# Reading a nanobody interface on a single-stranded DNA-binding protein

The target is the single-stranded DNA-binding protein of Negativicoccus succinicivorans, or possibly one domain of it. Proteins of this family coat and protect exposed single-stranded DNA. The structures and binding outcomes described here all come from a structure prediction model; none was measured.

Target sequence: MNEVTLVGAIDGEIKAFQGERSTKASFRLVTSRTFNGKEFSDRHNIVLWGDKAQAAADHLTAGDVVMVKGRIGTRKYTKKDGTDAYITEITAYGIYKEVVGTNTNRDEVKVKASGLLKVNDEDIPF

The site is a strand surface with a helix beside it. Val65, Val66, Met67 and Lys69 lie on one strand, and Gly94, Ile95 and Tyr96 on another, running into a loop with Lys97 and Glu98. The helix offers Lys52, Ala55 and His59. The surface is thus largely greasy, with a few charges and some exposed strand backbone.

The binder is a nanobody, and both chains are numbered sequentially.

Starting binder sequence: EVQLQASGGGLVQAGGSLRLSCAASGSDIMEYTMAWYRQSPGKERELVAKSALGRTSYADSVKGRFTISNDAAKNTVDLQMNSLKPEDTAVYYCNAKPLLLLSDRPLEYDVWGQGTQVTVSS

A model of the two together, with the target as the first chain:
């Protein structure tokens, strides 16, 4: 079993690439947790392929709150200097978003992961 | 395919509290915008509170008194109602609206639970 569910906000731009076999999109997702009254953020590398990648490029933007369902993997690669490095990625098979533009009201009610609404890149150096 | 069962209604004195619960089966509530609506006789059904993706919103008439909460482990959505007033008297309904699944997912119709009566006496 390899199954990941994340709810968070998109951090930075969505990168899209049109490859020979398929379209790829990637973005960073920020999730928050509270421990001993303090909030902590984690950043996650999300990768999508094919129609999902195109849908992400077309319908997602920085700051969007989404649920990601996928699988996690860590792969090794060789850097320019010849040393090994590792990257952990979540390959998404589902991205869920609340429908926007259908007269959905959003008050200033704080999200349970409140760091997503109060957090920007300048305030949290992760 | 999601099915909703609302419970927790009853008679309560003004200033009192009630907790409504909506049990979902057949699907994961995290895939939905979950909401509570209410309807008084002779009035249209109105949105009371909703929750999606960790975000909540409330009707102005209930802000600060009502709290919506999801329990993913129990697959339930609750409405904690505090400082109840006679004007809160209504039939309360829980509702599930599918989130947008990116790619080729068509939108489904909303699903409604059966109502639960809340009566607040003076």
């Amino acid at each position: 079993m390899n199954e990941v569910t994340l709810v968070g906000a998109i951090d930075g731009e969505i990168k899209a690439f049109q490859g020979e076999r398929s379209t790829k999109a990637s973005f960073r997702l920020v999730t928050s947790r509270t421990f001993n009254g303090k909030e902590f953020s984690d950043r996650h590398n999300i990768v999508l392929w094919g129609d999902k990648a195109q849908a992400a490029a077309d319908h997602l933007t920085a700051g969007d709150v989404v649920m990601v369902k996928g699988r996690i993997g860590t792969r090794k690669y060789t850097k320019k200097d010849g040393t090994d490095a590792y990257i952990t990625e979540i390959t998404a098979y589902g991205i869920y978003k609340e429908v926007v533009g259908t007269n959905t009201n959003r008050d200033e009610v704080k999200v349970k992961a409140s760091g997503l609404l109060k957090v920007n890149d300048e305030d949290i150096p992760f | 395919e999601v099915q909703l069962q609302a419970s927790g209604g009853g008679l309560v004195q003004a200033g009192g509290s009630l907790r409504l619960s909506c049990a979902a089966s057949g699907s994961d509530i995290m895939e939905y915008t979950m909401a509570w609506y209410r309807q008084s006789p002779g009035k249209e059904r109105e949105l009371v509170a909703k929750s999606a993706l960790g975000r909540t919103s409330y009707a102005d008439s209930v802000k600060g008194r009502f709290t919506i909460s999801n329990d993913a482990a129990k697959n339930t959505v609750d409405l904690q109602m505090n400082s109840l007033k006679p004007e809160d008297t209504a039939v309360y309904y829980c509702n599930a609206k599918p989130l947008l699944l990116l790619s080729d997912r068509p939108l489904e119709y909303d699903v409604w639970g059966q109502g639960t009566q809340v009566t607040v006496s003076s």

In its modelled pose, CDR1 places Asp28 and Glu31 in salt bridges with target Lys69. In CDR2, Lys50 pairs with Glu98 and Leu53 packs on Val65, Val66 and Lys97. In CDR3, Leu99 to Leu102 run along Gly94 to Glu98, with backbone hydrogen bonds from Leu100 to Lys97 and from Leu102 to Ile95.

## 1. Positions 52 and 97

Against the parent, here the starting design, alanine 52 to valine with lysine 97 to leucine is predicted to win on binding. The pair becomes the new parent. In CDR2, residue 52 packs on target Glu98 before and after. In CDR3, Lys97 has no steady partner, whereas Leu97 packs on Val99 and Asn103. The pose also shifts, bringing binder Tyr109 onto Arg106. A plausible reason is that leucine suits the greasy side of Val99 better than lysine does, though the two replacements are not separated.

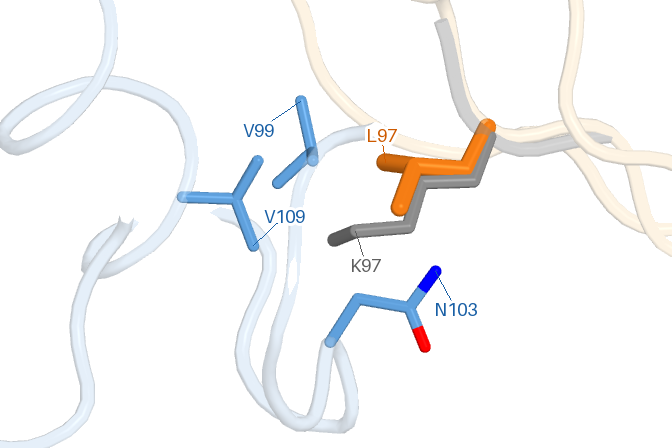
Lysine 97 to leucine, with the old side chain in gray, the new one in orange and target residues Val99, Asn103 and Val109 in blue; the old binder is laid onto the new pose. The close-ups each come from a single predicted structure, whose polar contacts are dashed; a bond that most other predictions lack is treated as absent in the text.

## 2. Positions 55, 98, 105 and 107

Arginine 55 to valine, proline 98 to arginine, arginine 105 to tyrosine and leucine 107 to isoleucine, taken together, are predicted to make the binder bind the target worse. The parent stays. Arg55 in CDR2 loses its packing on Val65 when it becomes valine. In CDR3, Arg105 had packed on Leu117 and hydrogen-bonded through its side chain to the backbone of Leu116; Tyr105 only grazes Lys118. Ile107 drops Leu107's contacts with Lys110 and Ser114, and residue 98 is marginal either way. The lost contacts probably matter jointly, and no single one can be blamed.

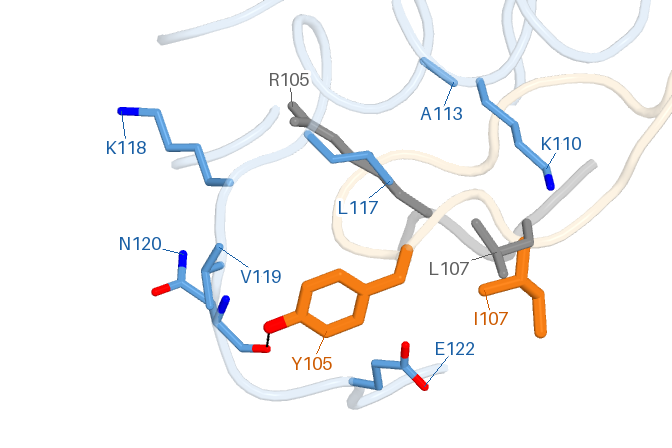
Arginine 105 to tyrosine and leucine 107 to isoleucine, near target residues Lys110, Leu117 and Lys118.

## 3. Positions 53 and 101

Of the two, the parent and the variant with leucine 53 to tyrosine and leucine 101 to proline, the better predicted binder is the parent, by a wide margin. It is retained. In CDR2, Tyr53 still packs on Val7, Val65 and Met67 and adds side-chain hydrogen bonds to the backbone of Tyr96 and Glu98, but leaves Val66 and Lys97. In CDR3, Pro101 keeps Tyr96 and loses Gly94. Binder Glu108 and Asp110 gain backbone hydrogen bonds to Asn103, while Arg55 comes off Val65. These mixed changes do not explain so large a drop.

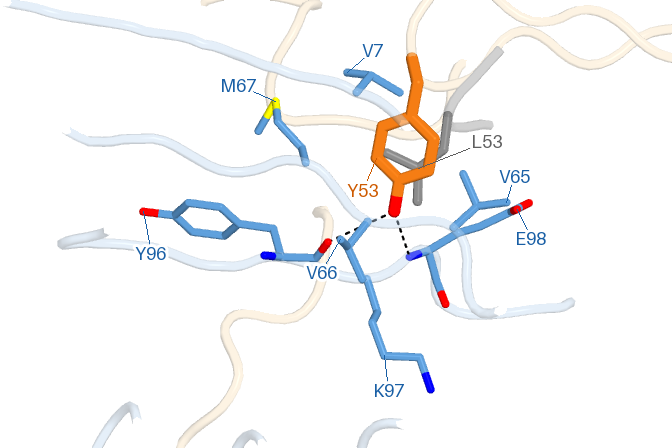
Leucine 53 to tyrosine, among target residues Val65, Met67, Tyr96 and Glu98.

## 4. Positions 53 and 106

The variant with leucine 53 to aspartate and proline 106 to lysine is predicted to lose a great deal of affinity for the target, so the parent stands. Leu53 had packed on Val7, Val65, Val66, Met67 and Lys97, while Pro106, in CDR3, had no steady contact. The model finds no reliable pose for the variant, so there are no new contacts to compare. The likeliest problem is a negative charge placed against a mostly greasy patch, though Lys106 changed at the same time.

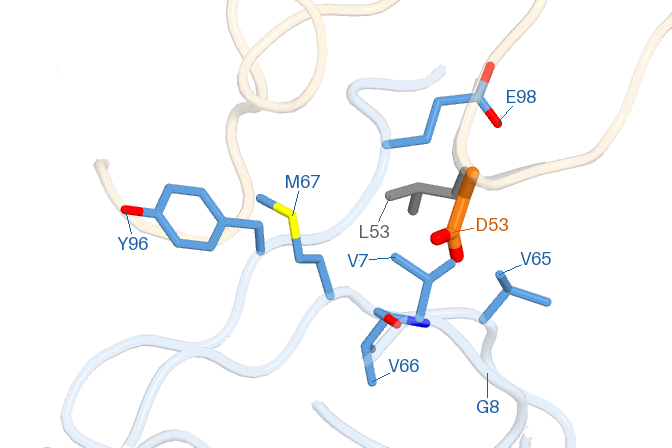
Leucine 53 to aspartate, beside target residues Val7, Val65, Val66 and Met67, with the variant laid onto the earlier design's pose.

## 5. Positions 33, 56, 98 and 109

Under threonine 33 to alanine, threonine 56 to alanine, proline 98 to methionine and tyrosine 109 to aspartate, the predicted affinity moves downward, and the parent is kept. Residues 33 and 56, in CDR1 and CDR2, contribute little before or after. In CDR3, Tyr109 had packed on Arg106 and Lys110, but Asp109 has no steady contact. Met98 gains a hydrogen bond from its backbone to Arg106. Elsewhere Asp28 regains its salt bridge with Lys69 and Leu100 packs on Val99 and Val109, while Leu101 leaves Gly94. Losing the broad tyrosine ring may outweigh these gains, but the set leaves that open.

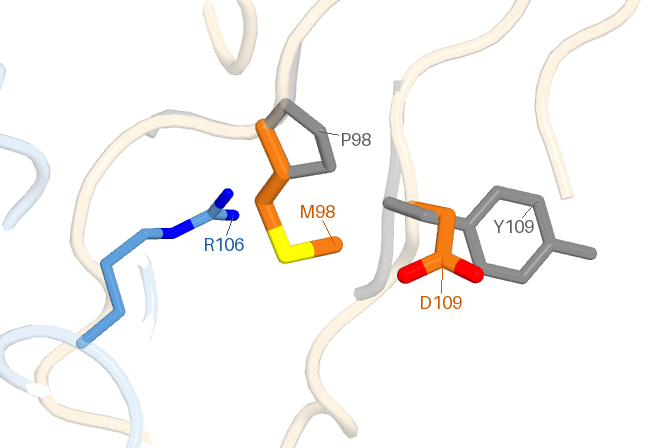
Proline 98 to methionine and tyrosine 109 to aspartate, near target residue Arg106, with the old binder laid onto the new pose.

## 6. Positions 102 and 106

Relative to the parent, leucine 102 to valine with proline 106 to glycine is predicted to bind about the same, and the parent is not replaced. Both positions are in CDR3. Leu102 packs on Leu60 and Ile95 and shares a backbone hydrogen bond with Ile95. Val102 keeps all of that and also reaches Ala55, His59 and Lys97. Residue 106 touches nothing steadily in either form. Swapping one greasy side chain for a smaller one appears to be tolerated here.

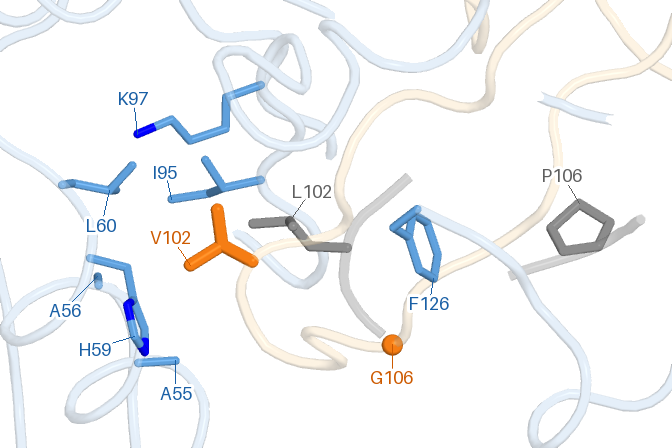
Leucine 102 to valine and proline 106 to glycine, near target residues Ala55, His59, Leu60 and Ile95.

## 7. Positions 30, 52, 101 and 110

Against the parent, methionine 30 to valine, valine 52 to tyrosine, leucine 101 to phenylalanine and aspartate 110 to glutamine are predicted to lose on binding, and heavily. The parent carries on. It had Met30 of CDR1 on Met67, Val52 of CDR2 on Glu98, and Leu101 of CDR3 on Gly94 and Tyr96; Asp110 made only slight contact with Asn103 and Arg106. The variant has no dependable pose. Added bulk at 52 and 101 may be hard to fit, but four simultaneous changes prevent a firmer reading.

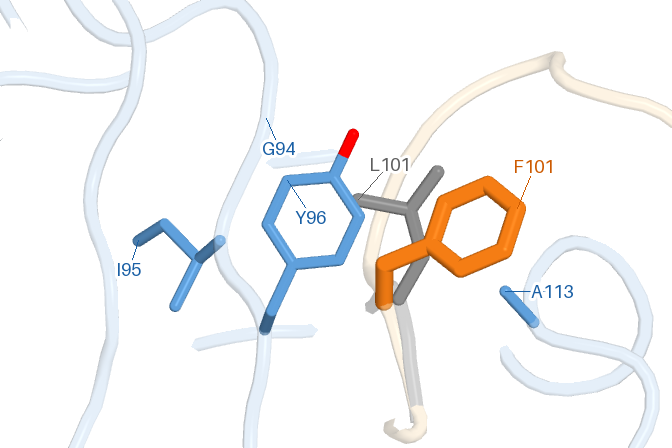
Leucine 101 to phenylalanine, near target residues Gly94, Ile95 and Tyr96.

## 8. Positions 53, 100, 102 and 105

Leucine 53 to phenylalanine, leucine 100 to glutamine, leucine 102 to arginine and arginine 105 to histidine are together predicted to make the binder far worse at binding the target. The parent remains. Phe53 holds all five of Leu53's packing partners, and Gln100 keeps the backbone hydrogen bond with Lys97. Arg102, however, gives up the packing on Leu60 and Ile95 and the backbone bond to Ile95, making only slight contact with Ala55 and His59. His105 loses Arg105's contacts with Leu116 and Leu117. A charged arginine probably sits poorly where leucine had packed, though histidine 105 may share the cost.

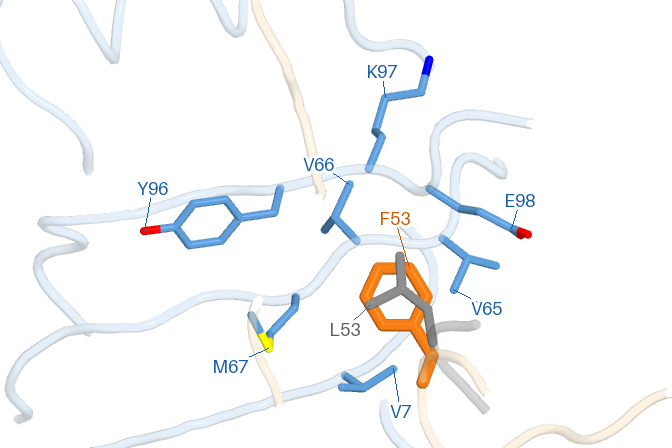
Leucine 53 to phenylalanine, among target residues Val65, Val66, Met67 and Lys97.

## 9. Positions 50, 52, 55 and 101

Of the two, the parent and the variant with lysine 50 to alanine, valine 52 to alanine, arginine 55 to phenylalanine and leucine 101 to isoleucine, the parent is the better predicted binder by far. It goes forward unchanged. Lys50 in CDR2 forms a salt bridge with Glu98, which alanine cannot make. Val52 packs on Glu98, Arg55 on Val65, and Leu101 on Gly94 and Tyr96. With no trustworthy pose for the variant, the lost charge pair is a reasonable suspect and no more.

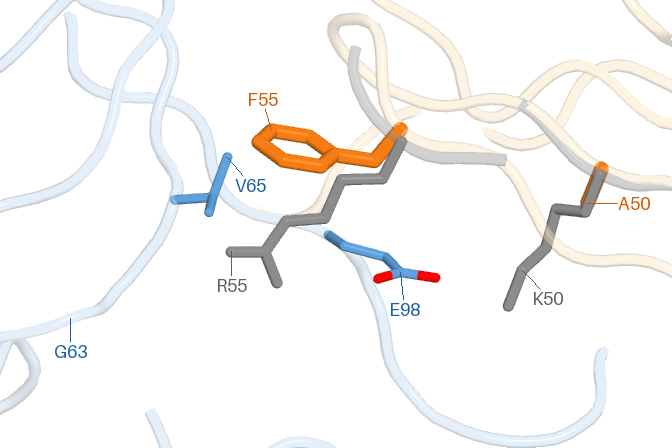
Lysine 50 to alanine and arginine 55 to phenylalanine, near target residues Val65 and Glu98, with the variant laid onto the earlier design's pose.

## 10. Positions 53 and 99

The variant with leucine 53 to tyrosine and leucine 99 to alanine is predicted to lose much of its affinity for the target, leaving the parent in place. Leu53 packs on the Val7, Val65, Val66, Met67 and Lys97 patch, and Leu99 of CDR3 packs on Tyr96 and Lys97. The variant yields no settled pose. Alanine 99 offers far less surface for packing, which may contribute, but tyrosine 53 arrives with it.

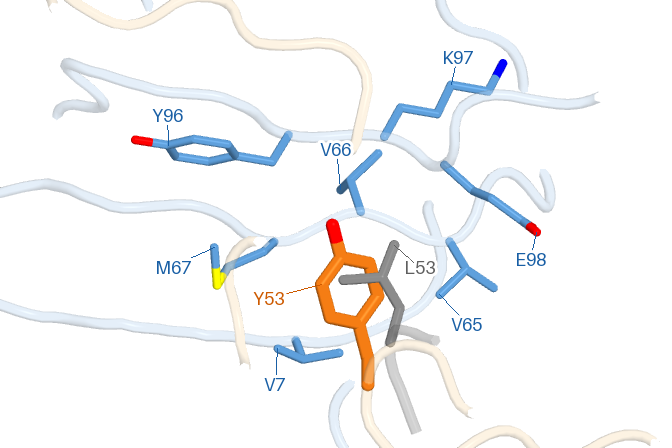
Leucine 53 to tyrosine, among target residues Val65, Met67, Tyr96 and Glu98, with the variant laid onto the earlier design's pose.

## 11. Positions 97 and 101

Under leucine 97 to phenylalanine and leucine 101 to arginine, the predicted affinity hardly moves, and the parent is retained. Phe97 still packs on Val99 but exchanges Asn103 for Val109. Arg101 stays on Tyr96, leaves Gly94, and gains a side-chain hydrogen bond to the backbone of Tyr93. Binder Asp110 also forms a salt bridge with Arg106. New polar contacts seem to balance the lost packing, and residue 101 evidently need not be greasy.

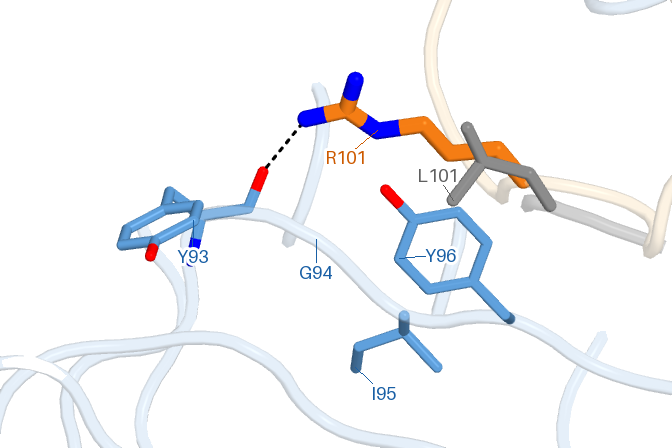
Leucine 101 to arginine, near target residues Tyr93, Gly94 and Tyr96.

## 12. Positions 28, 101, 102 and 103

Relative to the parent, the variant with aspartate 28 to serine, leucine 101 to asparagine, leucine 102 to threonine and serine 103 to glycine is the stronger binder by prediction, and all four replacements enter the new parent. Asn101 stays on Tyr96 and adds a side-chain hydrogen bond to the backbone of Ile95. Thr102 keeps the packing on Leu60 and Ile95 and the backbone bond to Ile95, extends to Ala55 and His59, and adds its own side-chain bond to Ile95's backbone. Residue 28 has no steady contact either way, and 103 is marginal. Tyr109 leaves Arg106. Small polar side chains probably suit this exposed strand backbone, though the four were not tested apart.

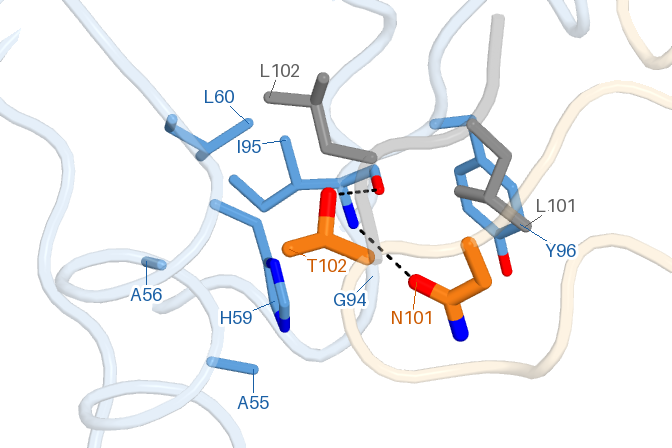
Leucine 101 to asparagine and leucine 102 to threonine, near target residues Ala55, His59, Ile95 and Tyr96.

## 13. Positions 102 and 103

Against the parent, threonine 102 to isoleucine with glycine 103 to leucine is predicted to tie on binding, so the parent holds. Ile102 packs on His59, Leu60, Ile95 and Lys97 and keeps the backbone bond, but loses threonine's side-chain hydrogen bond. Asn101 loses its bond to Ile95 too. In return, Leu103 packs on Leu48, Lys52, Tyr93, Gly94 and Ile95, and Arg105 packs on His59. The added greasy contact probably offsets the lost hydrogen bonds.

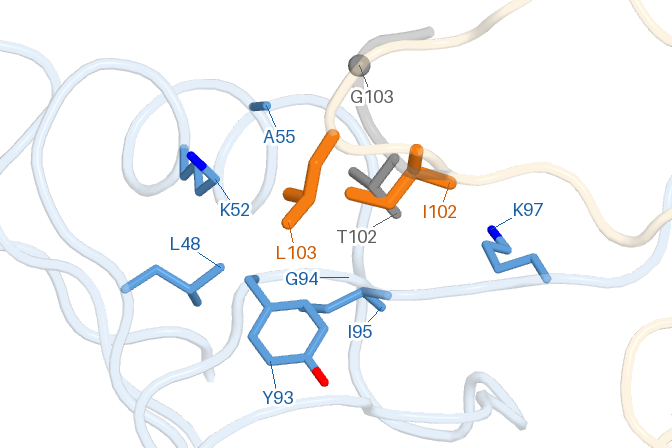
Threonine 102 to isoleucine and glycine 103 to leucine, near target residues Leu48, Lys52, Tyr93 and Ile95.

## 14. Positions 97 and 102

Leucine 97 to lysine and threonine 102 to phenylalanine are predicted to make the binder bind the target worse, and the parent stays. Lys97 loses leucine's packing on Val99. Phe102 packs on His59, Leu60, Ile95 and Lys97 and keeps the backbone bond, but gives up Ala55 and the side-chain hydrogen bond. Asn101 again loses its bond to Ile95, and Leu53 leaves Val7. Met30 gains Met67 and Leu99 gains Glu98, apparently too little to compensate for the lost polar and greasy contacts.

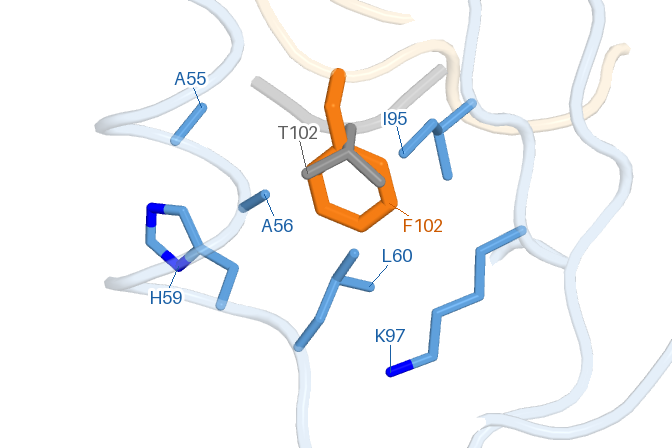
Threonine 102 to phenylalanine, near target residues Ala55, His59, Leu60 and Ile95.

## 15. Positions 31 and 108

Of the two, the parent and the variant with glutamate 31 to phenylalanine and glutamate 108 to alanine, the better predicted binder is the variant, which becomes the new parent. Glu31 in CDR1 had a salt bridge with Lys69. Phe31 gives that up and packs on Met67, Lys69 and Tyr96, while Met30 settles on Met67. In CDR3, Ala108 makes only slight contact with Asn103. Arg55 loses a salt bridge with Glu98, and Thr102 leaves His59. An aromatic ring probably uses the Met67 and Tyr96 surface better than a single charge pair does, although alanine 108 came along.

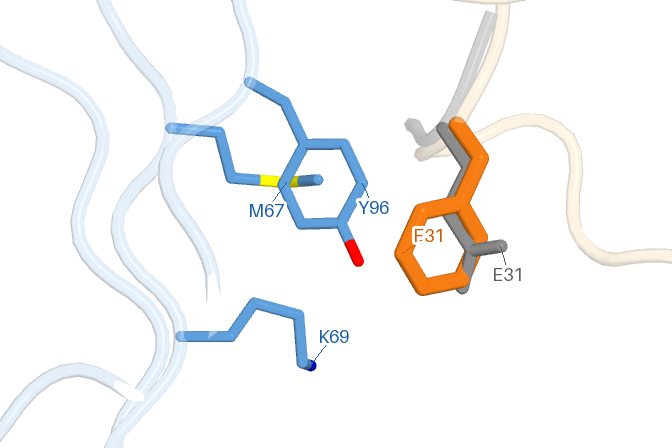
Glutamate 31 to phenylalanine, near target residues Met67, Lys69 and Tyr96.

## 16. Positions 33, 53, 56 and 58

The variant with threonine 33 to isoleucine, leucine 53 to valine, threonine 56 to isoleucine and tyrosine 58 to aspartate is predicted to lose affinity for the target by a large margin. The parent stands. Leu53 packs on Val65, Val66, Met67 and Lys97; the other three, in CDR1 and CDR2, make only slight contacts, with Glu98, Asn120, and Leu116 and Val119 respectively. No clear pose emerges for the variant. Valine's shorter side chain may fill the patch less well, but the contacts cannot settle which change matters.

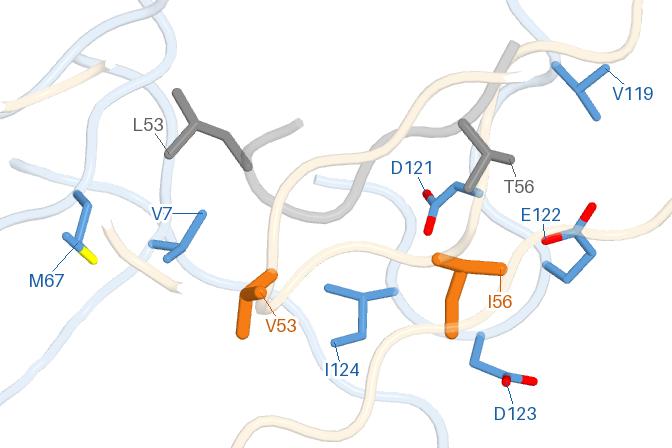
Leucine 53 to valine and threonine 56 to isoleucine, near target residues Val7, Met67 and Val119, with the variant laid onto the earlier design's pose.

## 17. Positions 31, 97, 98 and 109

Under phenylalanine 31 to leucine, leucine 97 to serine, proline 98 to glutamine and tyrosine 109 to tryptophan, the predicted affinity moves sharply downward, and the parent is kept. Leu31 holds Tyr96 but loses Met67 and Lys69. Leu97 had only brushed Val99, and Ser97 has no steady contact. Residue 98 is marginal in both forms, and Trp109 just reaches Ser114. Leu53 also leaves Met67. The loss of the aromatic ring at 31 is the likeliest contributor, though the drop looks larger than these contacts explain.

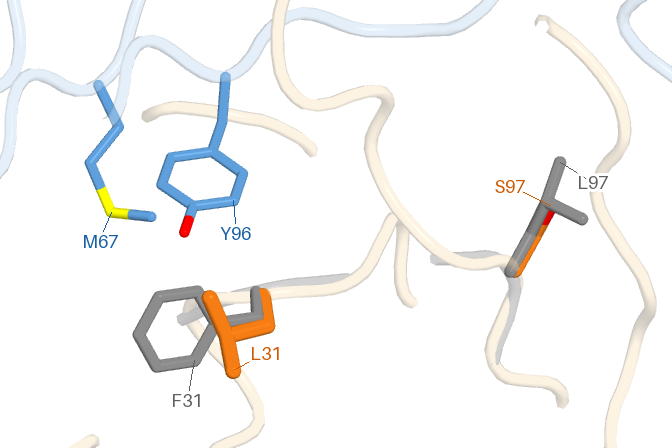
Phenylalanine 31 to leucine and leucine 97 to serine, near target residues Met67 and Tyr96, with the old binder laid onto the new pose.

## The design that emerges

The overall best is the round 15 variant, predicted to bind far better than the starting design. It combines the replacements of rounds 1, 12 and 15.

Final binder sequence: EVQLQASGGGLVQAGGSLRLSCAASGSSIMFYTMAWYRQSPGKERELVAKSVLGRTSYADSVKGRFTISNDAAKNTVDLQMNSLKPEDTAVYYCNALPLLNTGDRPLAYDVWGQGTQVTVSS

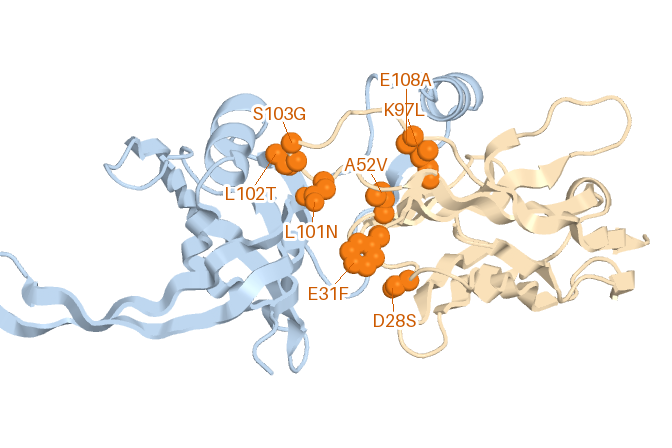
The whole final complex, with the target in pale blue, the binder in pale orange, and the side chains that differ from the start as orange spheres.

## What this target wants from a binder

The predictions favor a greasy CDR2 and CDR1 surface against the Val65 to Met67 strand. Leucine is the safest choice at 53: tyrosine, aspartate, phenylalanine and valine all appear in variants predicted to be far worse, though always with companions. At 31, phenylalanine looks better than glutamate or leucine, with the same caution.

Lysine 50 is worth keeping for its salt bridge with Glu98, and arginine 55 for its packing on Val65; their replacements appear only in losing sets. Arginine 105 has the same record, although its early contacts are absent from the final interface.

Along Gly94 to Lys97, CDR3 should preserve its backbone hydrogen bonds. Position 102 accepts leucine, valine, isoleucine or threonine, with threonine in the best design; arginine and phenylalanine coincide with losses. Position 101 accepts leucine, arginine or asparagine, while proline, phenylalanine and isoleucine appear only in much weaker predictions. Leucine 99 is best left alone. At 97, leucine or phenylalanine seems preferable to lysine or serine.

Above all, the predictions favor keeping charge away from the greasy patch under residue 53, and not trading away CDR3's hold on Ile95 without new packing to pay for it.